A methionine sits at the heart of this site on Alba, a DNA/RNA-binding protein from Archaea. It is greasy, flexible and flanked by other nonpolar side chains, and several of the binder's loops converge on it. The binder is a nanobody, a single antibody domain that reaches its target mainly through three loops, CDR1, CDR2 and CDR3.

Target, Alba: MAEESQVMIGKKPVMNYVVACLTAFNSGAKRVVVKARGRSISRAVDVVELLRRAFLKDLNIEKIEIGTQEMSSPDRPKTNVSTIEISLTKKE

Starting nanobody: QVQLQESGGGLVQAGGSLRLSCAASGNIDSNFLLGWYRQAPGKEREFVAGIFQGTPNYADSVKGRFTISRDNAKNTVYLQMNSLKPEDTAVYYCAAFDSDIEVFYWGQGTQVTVSS

Predicted structure:
């Protein structure tokens, strides 16, 4: 397993992403980065807070980065989408 | 509605083993986590082990000593607790978490006491 693992938040139930984070840590990851864009940003916060509240009391939110991603395709206009990246470590 | 009934708690000496069972009934689907939490006197209830869509996860304090499993046919979740320590003394609660609505269902708890 990589020292850092990434979890991209989509439309699945919050628990799917919580388990992905738990599994990454249990597999040896030192850092898990929860990533989301647009409407999934609030779900990313929900994932992190559920993980901390109900599963990992020693969870440390190391960094929160917000930004913008430019998205385009050959036959569609450019769009800008807000992003978040939440970096997680265990306090121990 | 989900109903949970624990069994298997008791008194055991340090280094011993104990197996907890939880019979789950009601409308449980693949978006549920089934698992175990515990609460020692004066402490917050804490996650011990859970199984979600076949994937088990454990708290660091029990990893390697406890094993969670599920009997597909009986809708029953087990916690095999080996190499027990006095620090494992707590009331153990079976839990079901409906991830769609973010609701926990709890059993009544079973006491586990590990003596020196």
């Amino acid at each position: 397993m990589a020292e850092e693992s990434q979890v991209m938040i989509g439309k699945k139930p919050v628990m799917n992403y919580v388990v992905a984070c738990l599994t990454a840590f249990n597999s040896g990851a030192k850092r898990v980065v929860v990533k989301a864009r647009g409407r999934s940003i609030s779900r990313a916060v929900d994932v992190v807070e559920l993980l901390r509240r109900a599963f990992l009391k020693d969870l440390n939110i190391e960094k929160i980065e917000i930004g913008t991603q430019e998205m385009s395709s050959p036959d569609r206009p450019k769009t800008n989408v807000s992003t978040i990246e939440i970096s997680l470590t265990k306090k121990e | 509605q989900v109903q949970l009934q624990e069994s298997g708690g008791g008194l055991v000496q340090a280094g011993g083993s104990l197996r907890l069972s939880c019979a789950a009934s009601g409308n449980i689907d693949s978006n549920f986590l089934l698992g175990w939490y515990r609460q020692a006197p004066g402490k917050e209830r804490e996650f011990v082990a859970g199984i979600f869509q076949g994937t088990p996860n454990y708290a660091d304090s029990v990893k390697g000593r406890f094993t969670i499993s599920r009997d597909n046919a009986k809708n029953t979740v087990y916690l095999q607790m080996n190499s027990l320590k006095p620090e494992d003394t707590a009331v153990y609660y079976c839990a079901a978490f409906d991830s769609d609505i973010e609701v926990f269902y709890w059993g009544q708890g079973t006491q586990v006491t590990v003596s020196s």

Everything here, structures and outcomes alike, is computed by a predictive model; no experiment has tested it. Residues are numbered sequentially along each chain. The methionine is the target's Met15. In the starting model, the binder's Leu33, Phe52, Phe97 and Ser99 all rest against it. Each mutant is compared with the baseline, the best design so far.

Q: Gln53 sits in the binder's CDR2 and only grazes the target's Asn16. Hey, Q53E: good idea or bad idea for predicted binding?

A: Neither, really. Predicted binding holds steady, and the baseline stays as it is. Glu53 grazes Asn16 just as lightly. The mutation adds a negative charge, but with so little contact there is probably not much for it to change.

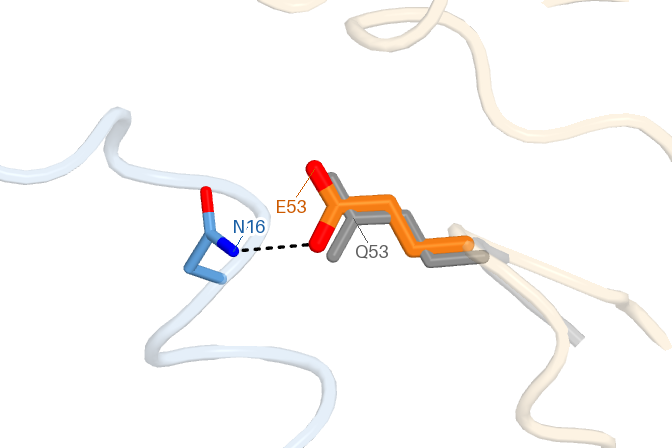
Close-up of Q53E, with the old side chain in gray, the new one in orange and the target's Asn16 in blue. These views use one predicted model apiece and draw its polar contacts as dashes; the description keeps to bonds found in a majority of the models.

Q: Leu33, in CDR1, nestles against the target's Met15 and Phe55. Relative to the baseline, is the L33I mutant predicted to be a tighter or a looser binder?

A: Looser, by a large margin, so Leu33 stays. The model no longer settles on a trustworthy way of docking. Isoleucine is as greasy as leucine but branches closer to the backbone, so shape, rather than polarity, is the likelier problem.

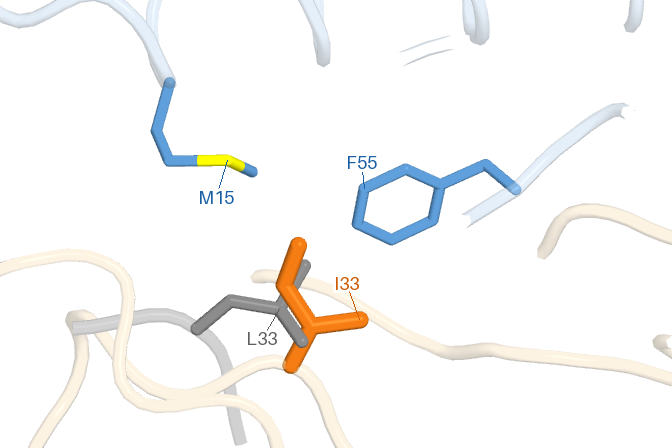
Close-up of L33I, with the target's Met15 and Phe55.

Q: This mutant carries two mutations, L33M and N57K. Leu33 covers the target's Met15 and Phe55, while Asn57, in CDR2, lies against the target's Leu22. Would you kindly let me know whether the pair is predicted to improve on the baseline?

A: No, it is a large step backward, and neither mutation is kept. The docking becomes unreliable. Lysine brings a positive charge to a spot beside a greasy leucine, which may hurt, but the two changes came together and the blame can't be divided.

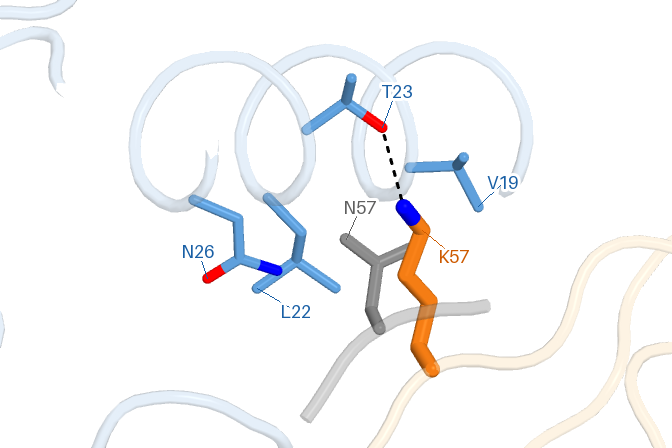
Close-up of N57K, with the target's Val19, Leu22, Thr23 and Asn26.

Q: Asn31, in CDR1, brushes the target's Pro13 at the edge of the site. Does N31V sacrifice predicted binding strength?

A: Yes, strength is predicted to drop, and Asn31 remains. The mutant has no dependable docked arrangement. Valine gives up asparagine's polar group, but so light a contact doesn't really explain the loss.

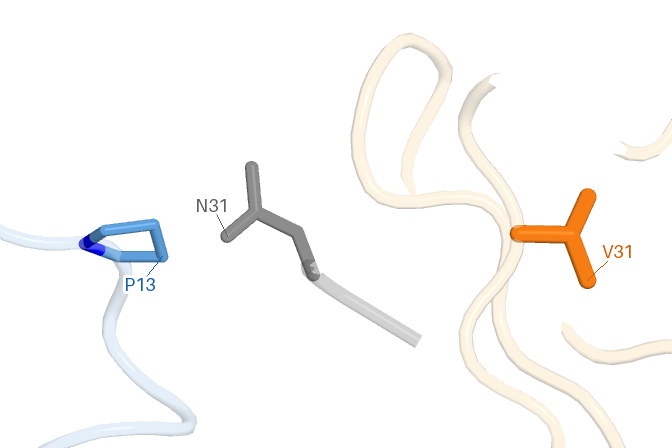
Close-up of N31V, laid onto the earlier design's pose, with the target's Pro13.

Q: Two mutations again: F52Y in CDR2 and F97E in CDR3. Phe52 covers the target's Met15, Asn16 and Val19; Phe97 covers Met15 and Leu50. Is this mutant predicted to be an improvement over the baseline?

A: No, it's a big step backward, and both phenylalanines stay. No convincing interface survives in the model. Glutamate puts a negative charge where a greasy ring met greasy neighbors, a plausible culprit, though F52Y can't be cleared on this evidence.

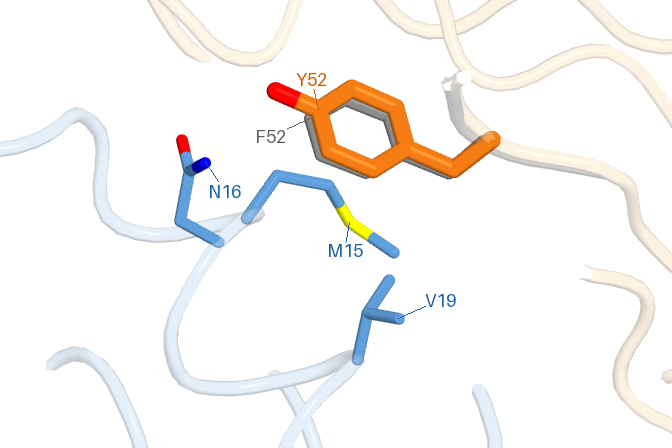
Close-up of F52Y, laid onto the earlier design's pose, with the target's Met15, Asn16 and Val19.

Q: Ser99 is a small CDR3 residue resting on the target's Met15. I hope you don't mind my asking, but does S99Y reduce how well the binder is predicted to hold on?

A: Yes, the predicted hold is greatly reduced, and the serine stays. The model can't place the mutant with any assurance. Tyrosine is far larger than serine, so there is probably no room for it here.

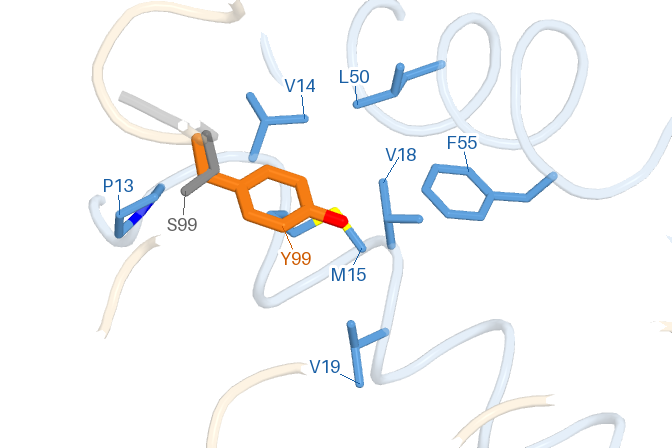
Close-up of S99Y, laid onto the earlier design's pose, with the target's Pro13, Val14, Met15, Val18, Val19, Leu50 and Phe55.

Q: Now S99Y comes with F104K. Ser99 rests on the target's Met15, and Phe104, also in CDR3, lies against Ala54. Hey, good idea or bad idea for predicted binding?

A: Bad idea; predicted binding falls sharply, and the baseline is unchanged. Again the docking can't be trusted. S99Y alone is already predicted to be this damaging, so the pair says little about what F104K does.

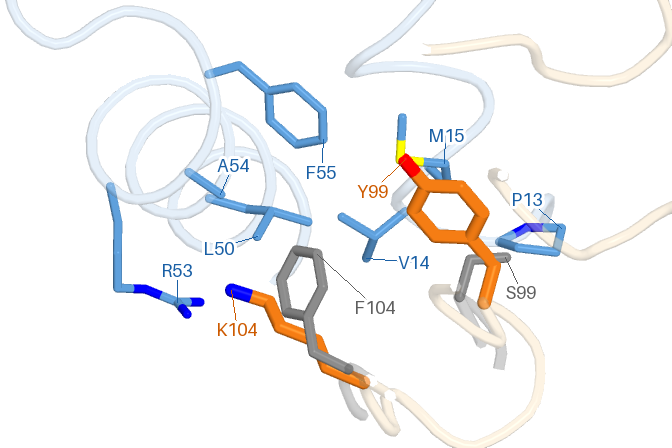
Close-up of S99Y and F104K, laid onto the earlier design's pose, with the target's Pro13, Val14, Met15, Leu50, Arg53, Ala54 and Phe55.

Q: Asp29, in CDR1, has no lasting contact with the target. Relative to the baseline, is the D29N mutant predicted to bind tighter or looser?

A: Tighter, so Asn29 joins the baseline. Asn29 doesn't touch the target either. The new contacts are elsewhere in the binder: Asn31 now rests on the target's Pro13, and Ser99's side chain hydrogen-bonds to the backbone of Val14 and Met15. The mutation removes a negative charge, but the contacts don't show how that would lead to these gains.

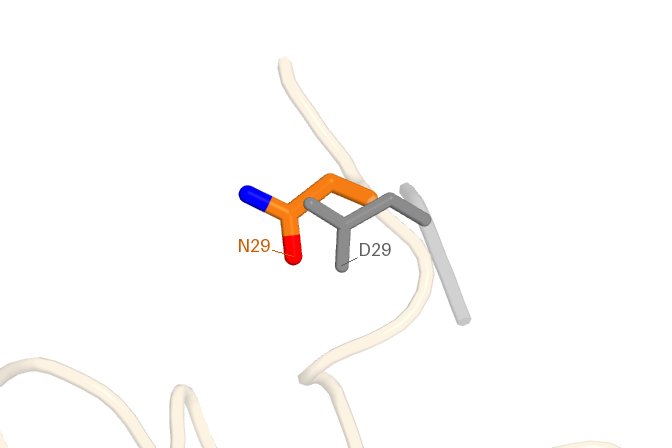
Close-up of D29N, where no target residue is close enough to be drawn.

Q: Next, L33V in CDR1 together with T55G in CDR2. Leu33 covers the target's Met15 and Phe55, and Thr55 sits against Val19. Would you kindly let me know whether this mutant is predicted to improve on the baseline?

A: No, it is a large step backward, and both mutations are dropped. The interface is no longer modelled with confidence. Both replacements are smaller, so greasy contact has probably been lost, but the pair doesn't show which change matters more.

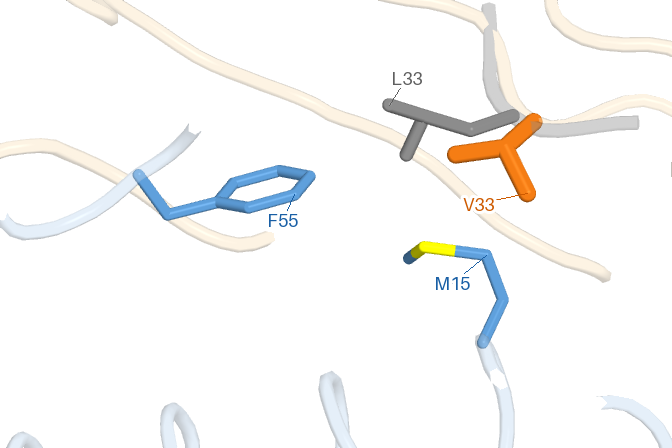
Close-up of L33V, laid onto the earlier design's pose, with the target's Met15 and Phe55.

Q: In the current baseline, Ser99's side chain hydrogen-bonds to the backbone of the target's Val14 and Met15, and also rests on Met15. Does S99V sacrifice predicted binding strength?

A: Yes, a great deal of it, and Ser99 stays. The model finds no reliable pose for the mutant. Valine's side chain can't hydrogen-bond, so those two links to the target's backbone are presumably gone.

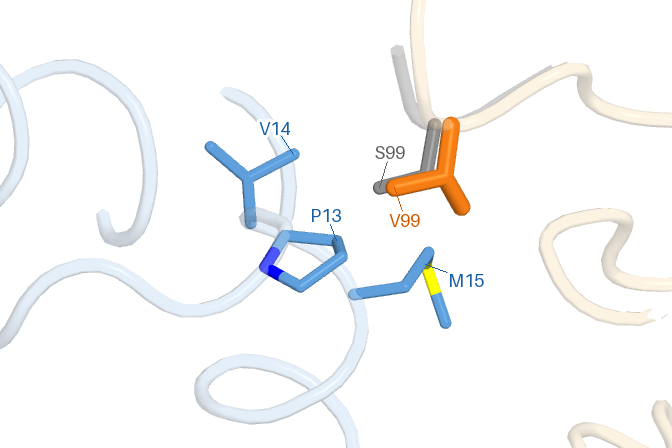
Close-up of S99V, laid onto the earlier design's pose, with the target's Pro13, Val14 and Met15.

Q: At the same serine, with the same hydrogen bonds and the same contact with Met15, the mutation is now S99F. Is this mutant predicted to be an improvement over the baseline?

A: No, it's a big step backward, and the baseline stands. The predicted docking is again unreliable. Phenylalanine is much bulkier than serine and can't hydrogen-bond through its side chain, and either could account for the loss.

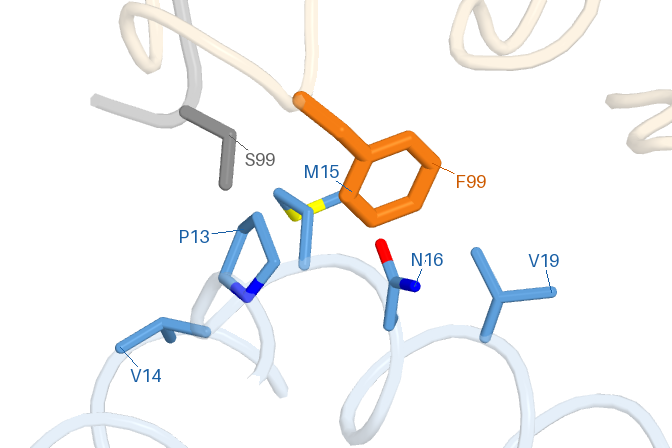
Close-up of S99F, with the target's Pro13, Val14, Met15, Asn16 and Val19.

Q: This mutant combines L33F in CDR1 with F97Y in CDR3. Leu33 covers the target's Met15 and Phe55; Phe97 covers Met15 and Leu50. Does the pair reduce how well the binder is predicted to hold the target?

A: No, the predicted hold becomes firmer, and both mutations join the baseline. Phe33 and Tyr97 keep the contacts of the residues they replace. Asn57 gains a hydrogen bond to the target's Asn26, while Ser99 eases off Met15 and Glu102 off Val14. Large aromatic rings seem to suit these greasy surfaces, though the pair doesn't show which one helps.

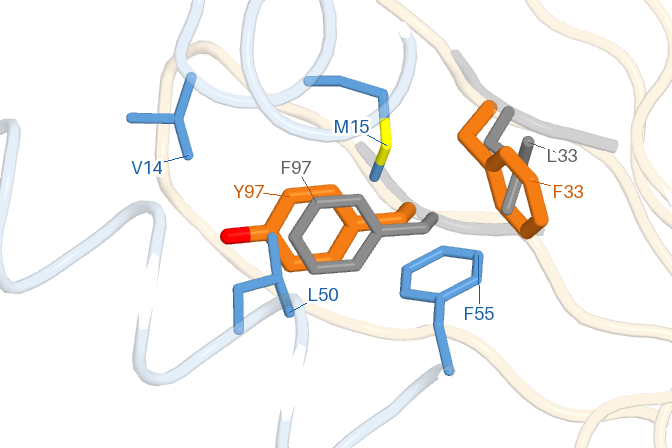
Close-up of F97Y and L33F, with the target's Val14, Met15, Leu50 and Phe55.

Q: Ser99 now lies only lightly against the target's Pro13, Val14 and Met15. Hey, S99F on this new baseline: good idea or bad idea for predicted binding?

A: Bad idea; predicted binding drops steeply, and Ser99 stays. Phe99 does settle on Met15, but Asn31 loses its contact with Pro13. The likeliest reading is that the bulky ring gains its own contact at the expense of the surrounding fit.

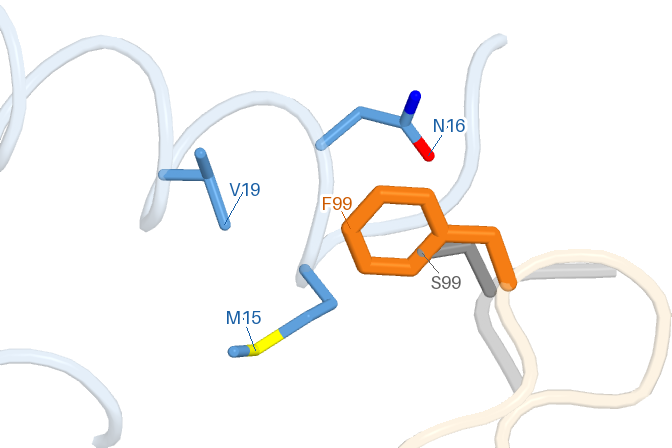
Close-up of S99F, with the old binder laid onto the new pose and the target's Met15, Asn16 and Val19.

Q: Two CDR2 mutations come together, T55I and N57F. Thr55 sits against the target's Val19; Asn57 touches Leu22 and hydrogen-bonds to Asn26. Relative to the baseline, is this mutant predicted to be tighter or looser?

A: Neither; predicted affinity matches the baseline, which is kept. Ile55 only skims Val19, while Phe57 covers both Val19 and Leu22. The hydrogen bond to Asn26 goes, as does one between Gln53 and the target's Asn16. Added greasy contact probably offsets the lost polar links.

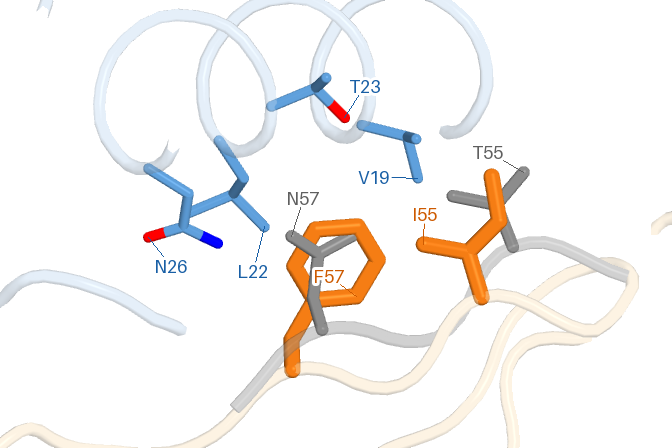
Close-up of N57F and T55I, with the target's Val19, Leu22, Thr23 and Asn26.

Q: Glu102, in CDR3, sits close to the target's Asp46, and both are negatively charged. Would you kindly let me know whether E102Q is predicted to improve on the baseline?

A: Yes, an improvement, and Gln102 joins the baseline. It lies against the target's Val14 and Asp46 and hydrogen-bonds to Asp46. Ser99 also rests on Met15 again, though Asn57 loses its hydrogen bond to Asn26. Replacing a repulsive pair of charges with a neutral, polar partner likely accounts for the gain.

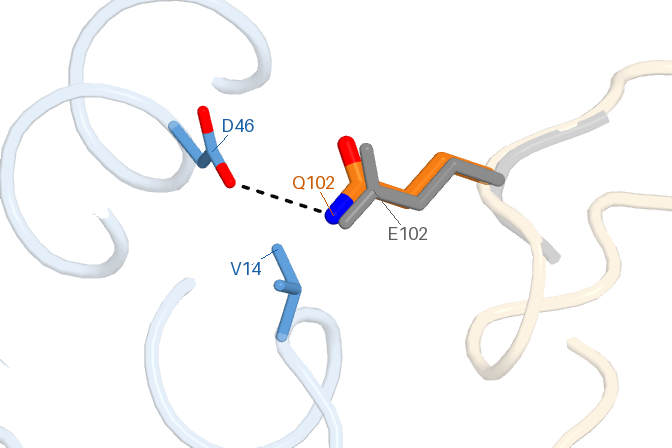
Close-up of E102Q, with the target's Val14 and Asp46.

Q: Tyr97, in CDR3, covers the target's Met15 and Leu50. Does Y97T sacrifice predicted binding strength?

A: Yes, some strength is predicted to be lost, and Tyr97 stays. Thr97 scarcely reaches Met15. The binder's Ile101 moves onto Met15 and Leu50, but Ser99's side-chain hydrogen bonds give way to a single backbone-to-backbone one with Met15, and Asn31 leaves Pro13. Threonine is probably too small to replace the ring.

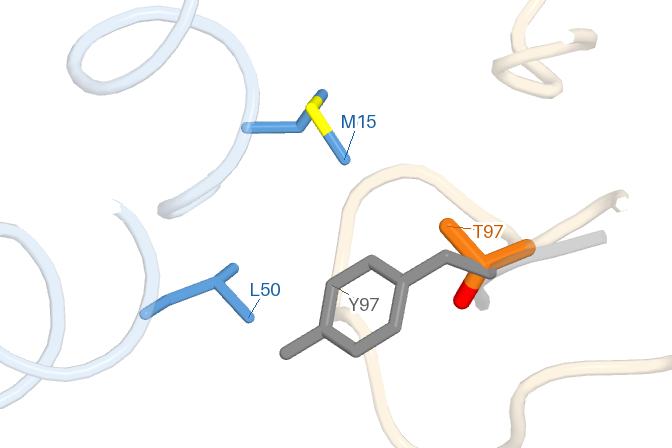
Close-up of Y97T, with the target's Met15 and Leu50.

Q: Phe33, in CDR1, covers the target's Met15 and Phe55. Is the F33L mutant predicted to be an improvement over the baseline?

A: No, it's on par, and Phe33 is kept. Leu33 covers the same two residues, and Tyr97 additionally touches the target's Val14. Both side chains are sizable and greasy, which is probably what this spot needs, with or without a ring.

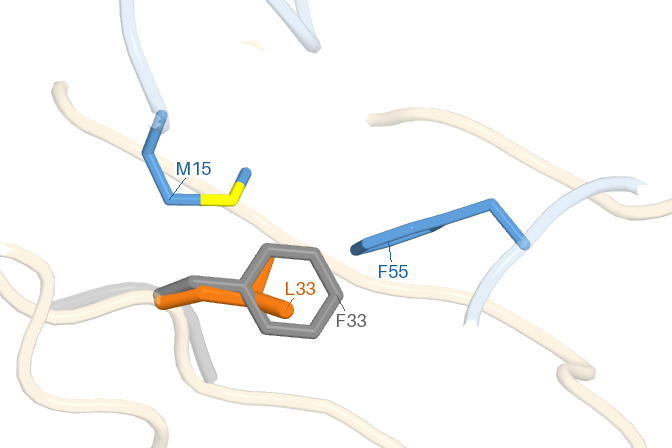
Close-up of F33L, with the target's Met15 and Phe55.

Q: Back at Tyr97, which still covers the target's Met15 and Leu50, the mutation is Y97N. Does it reduce how well the binder is predicted to hold on?

A: Yes, the predicted hold is reduced, and the tyrosine stays. Asn97 keeps its contact with Met15 but loses Leu50. Asparagine is smaller and lacks an aromatic ring, so it likely covers too little of this greasy patch.

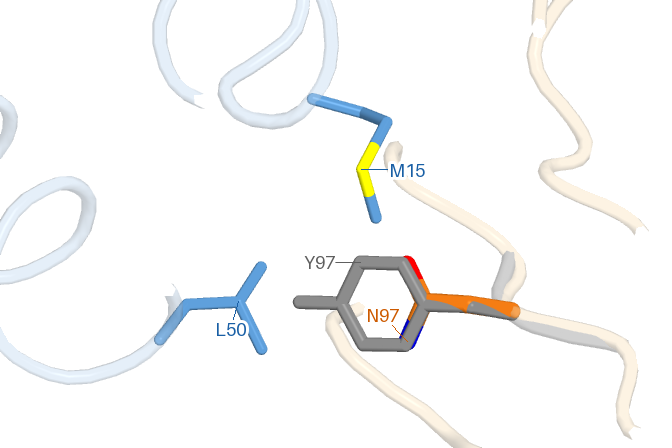
Close-up of Y97N, with the target's Met15 and Leu50.

Q: Phe52, in CDR2, covers the target's Met15, Asn16 and Val19. Hey, F52L: good idea or bad idea for predicted binding?

A: Neither, really. Predicted binding holds steady, and the baseline keeps Phe52. Leu52 touches the same three residues. Nearby, Asn57 gains hydrogen bonds to the target's Thr23 and Asn26, while Asn31 and Ser99 lose some contacts. Leucine is evidently greasy and large enough in the model.

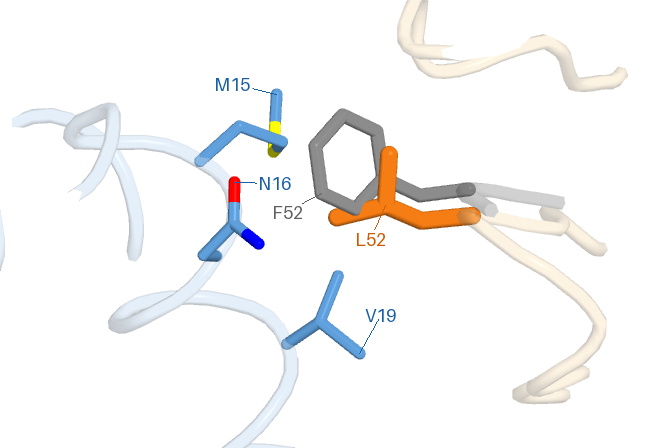
Close-up of F52L, with the target's Met15, Asn16 and Val19.

The best design overall carries D29N, L33F, F97Y and E102Q, and is predicted to bind far better than the starting nanobody.

Final nanobody: QVQLQESGGGLVQAGGSLRLSCAASGNINSNFFLGWYRQAPGKEREFVAGIFQGTPNYADSVKGRFTISRDNAKNTVYLQMNSLKPEDTAVYYCAAYDSDIQVFYWGQGTQVTVSS

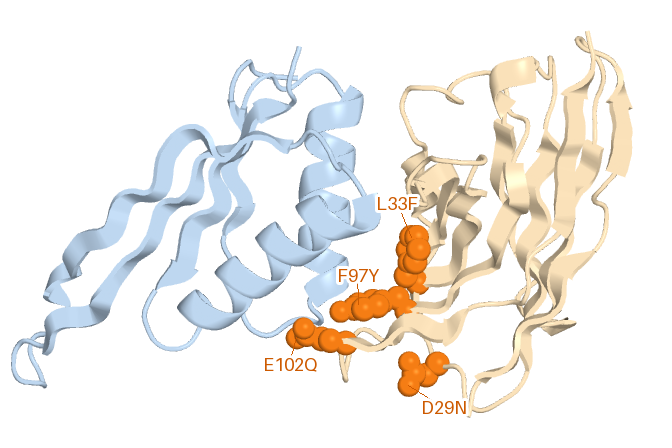
The whole final complex, with the target in pale blue, the binder in pale orange and the side chains that differ from the start as orange spheres.

Q: So what does this target want from a binder?

A: Above all, the predictions favor a greasy cover over Met15 and its neighbors. Position 33 accepts phenylalanine or leucine equally; isoleucine fails badly there, and valine and methionine fail too, though only in company with other mutations. Position 52 accepts phenylalanine or leucine. Position 97 favors a large aromatic: threonine and asparagine both weaken it, and glutamate appears only in a failed pair.

Position 99 favors serine, small and able to hydrogen-bond to the target's backbone. Valine, phenylalanine and tyrosine are all predicted to be severe losses. Opposite the target's Asp46, position 102 favors a neutral, polar glutamine over a negative charge.

The rim is mixed. Position 31 favors asparagine over valine, and position 29 asparagine over aspartate, for reasons the contacts leave open. Position 53 tolerates glutamine or glutamate. Positions 55 and 57 tolerate greasier side chains when changed together, while lysine at 57 is in doubt, having been tried only alongside L33M.

Some contacts remain untested, among them the salt bridge between the binder's Asp60 and the target's Lys90, and Phe47 against Phe55. Keeping them is the cautious choice, not a demonstrated need.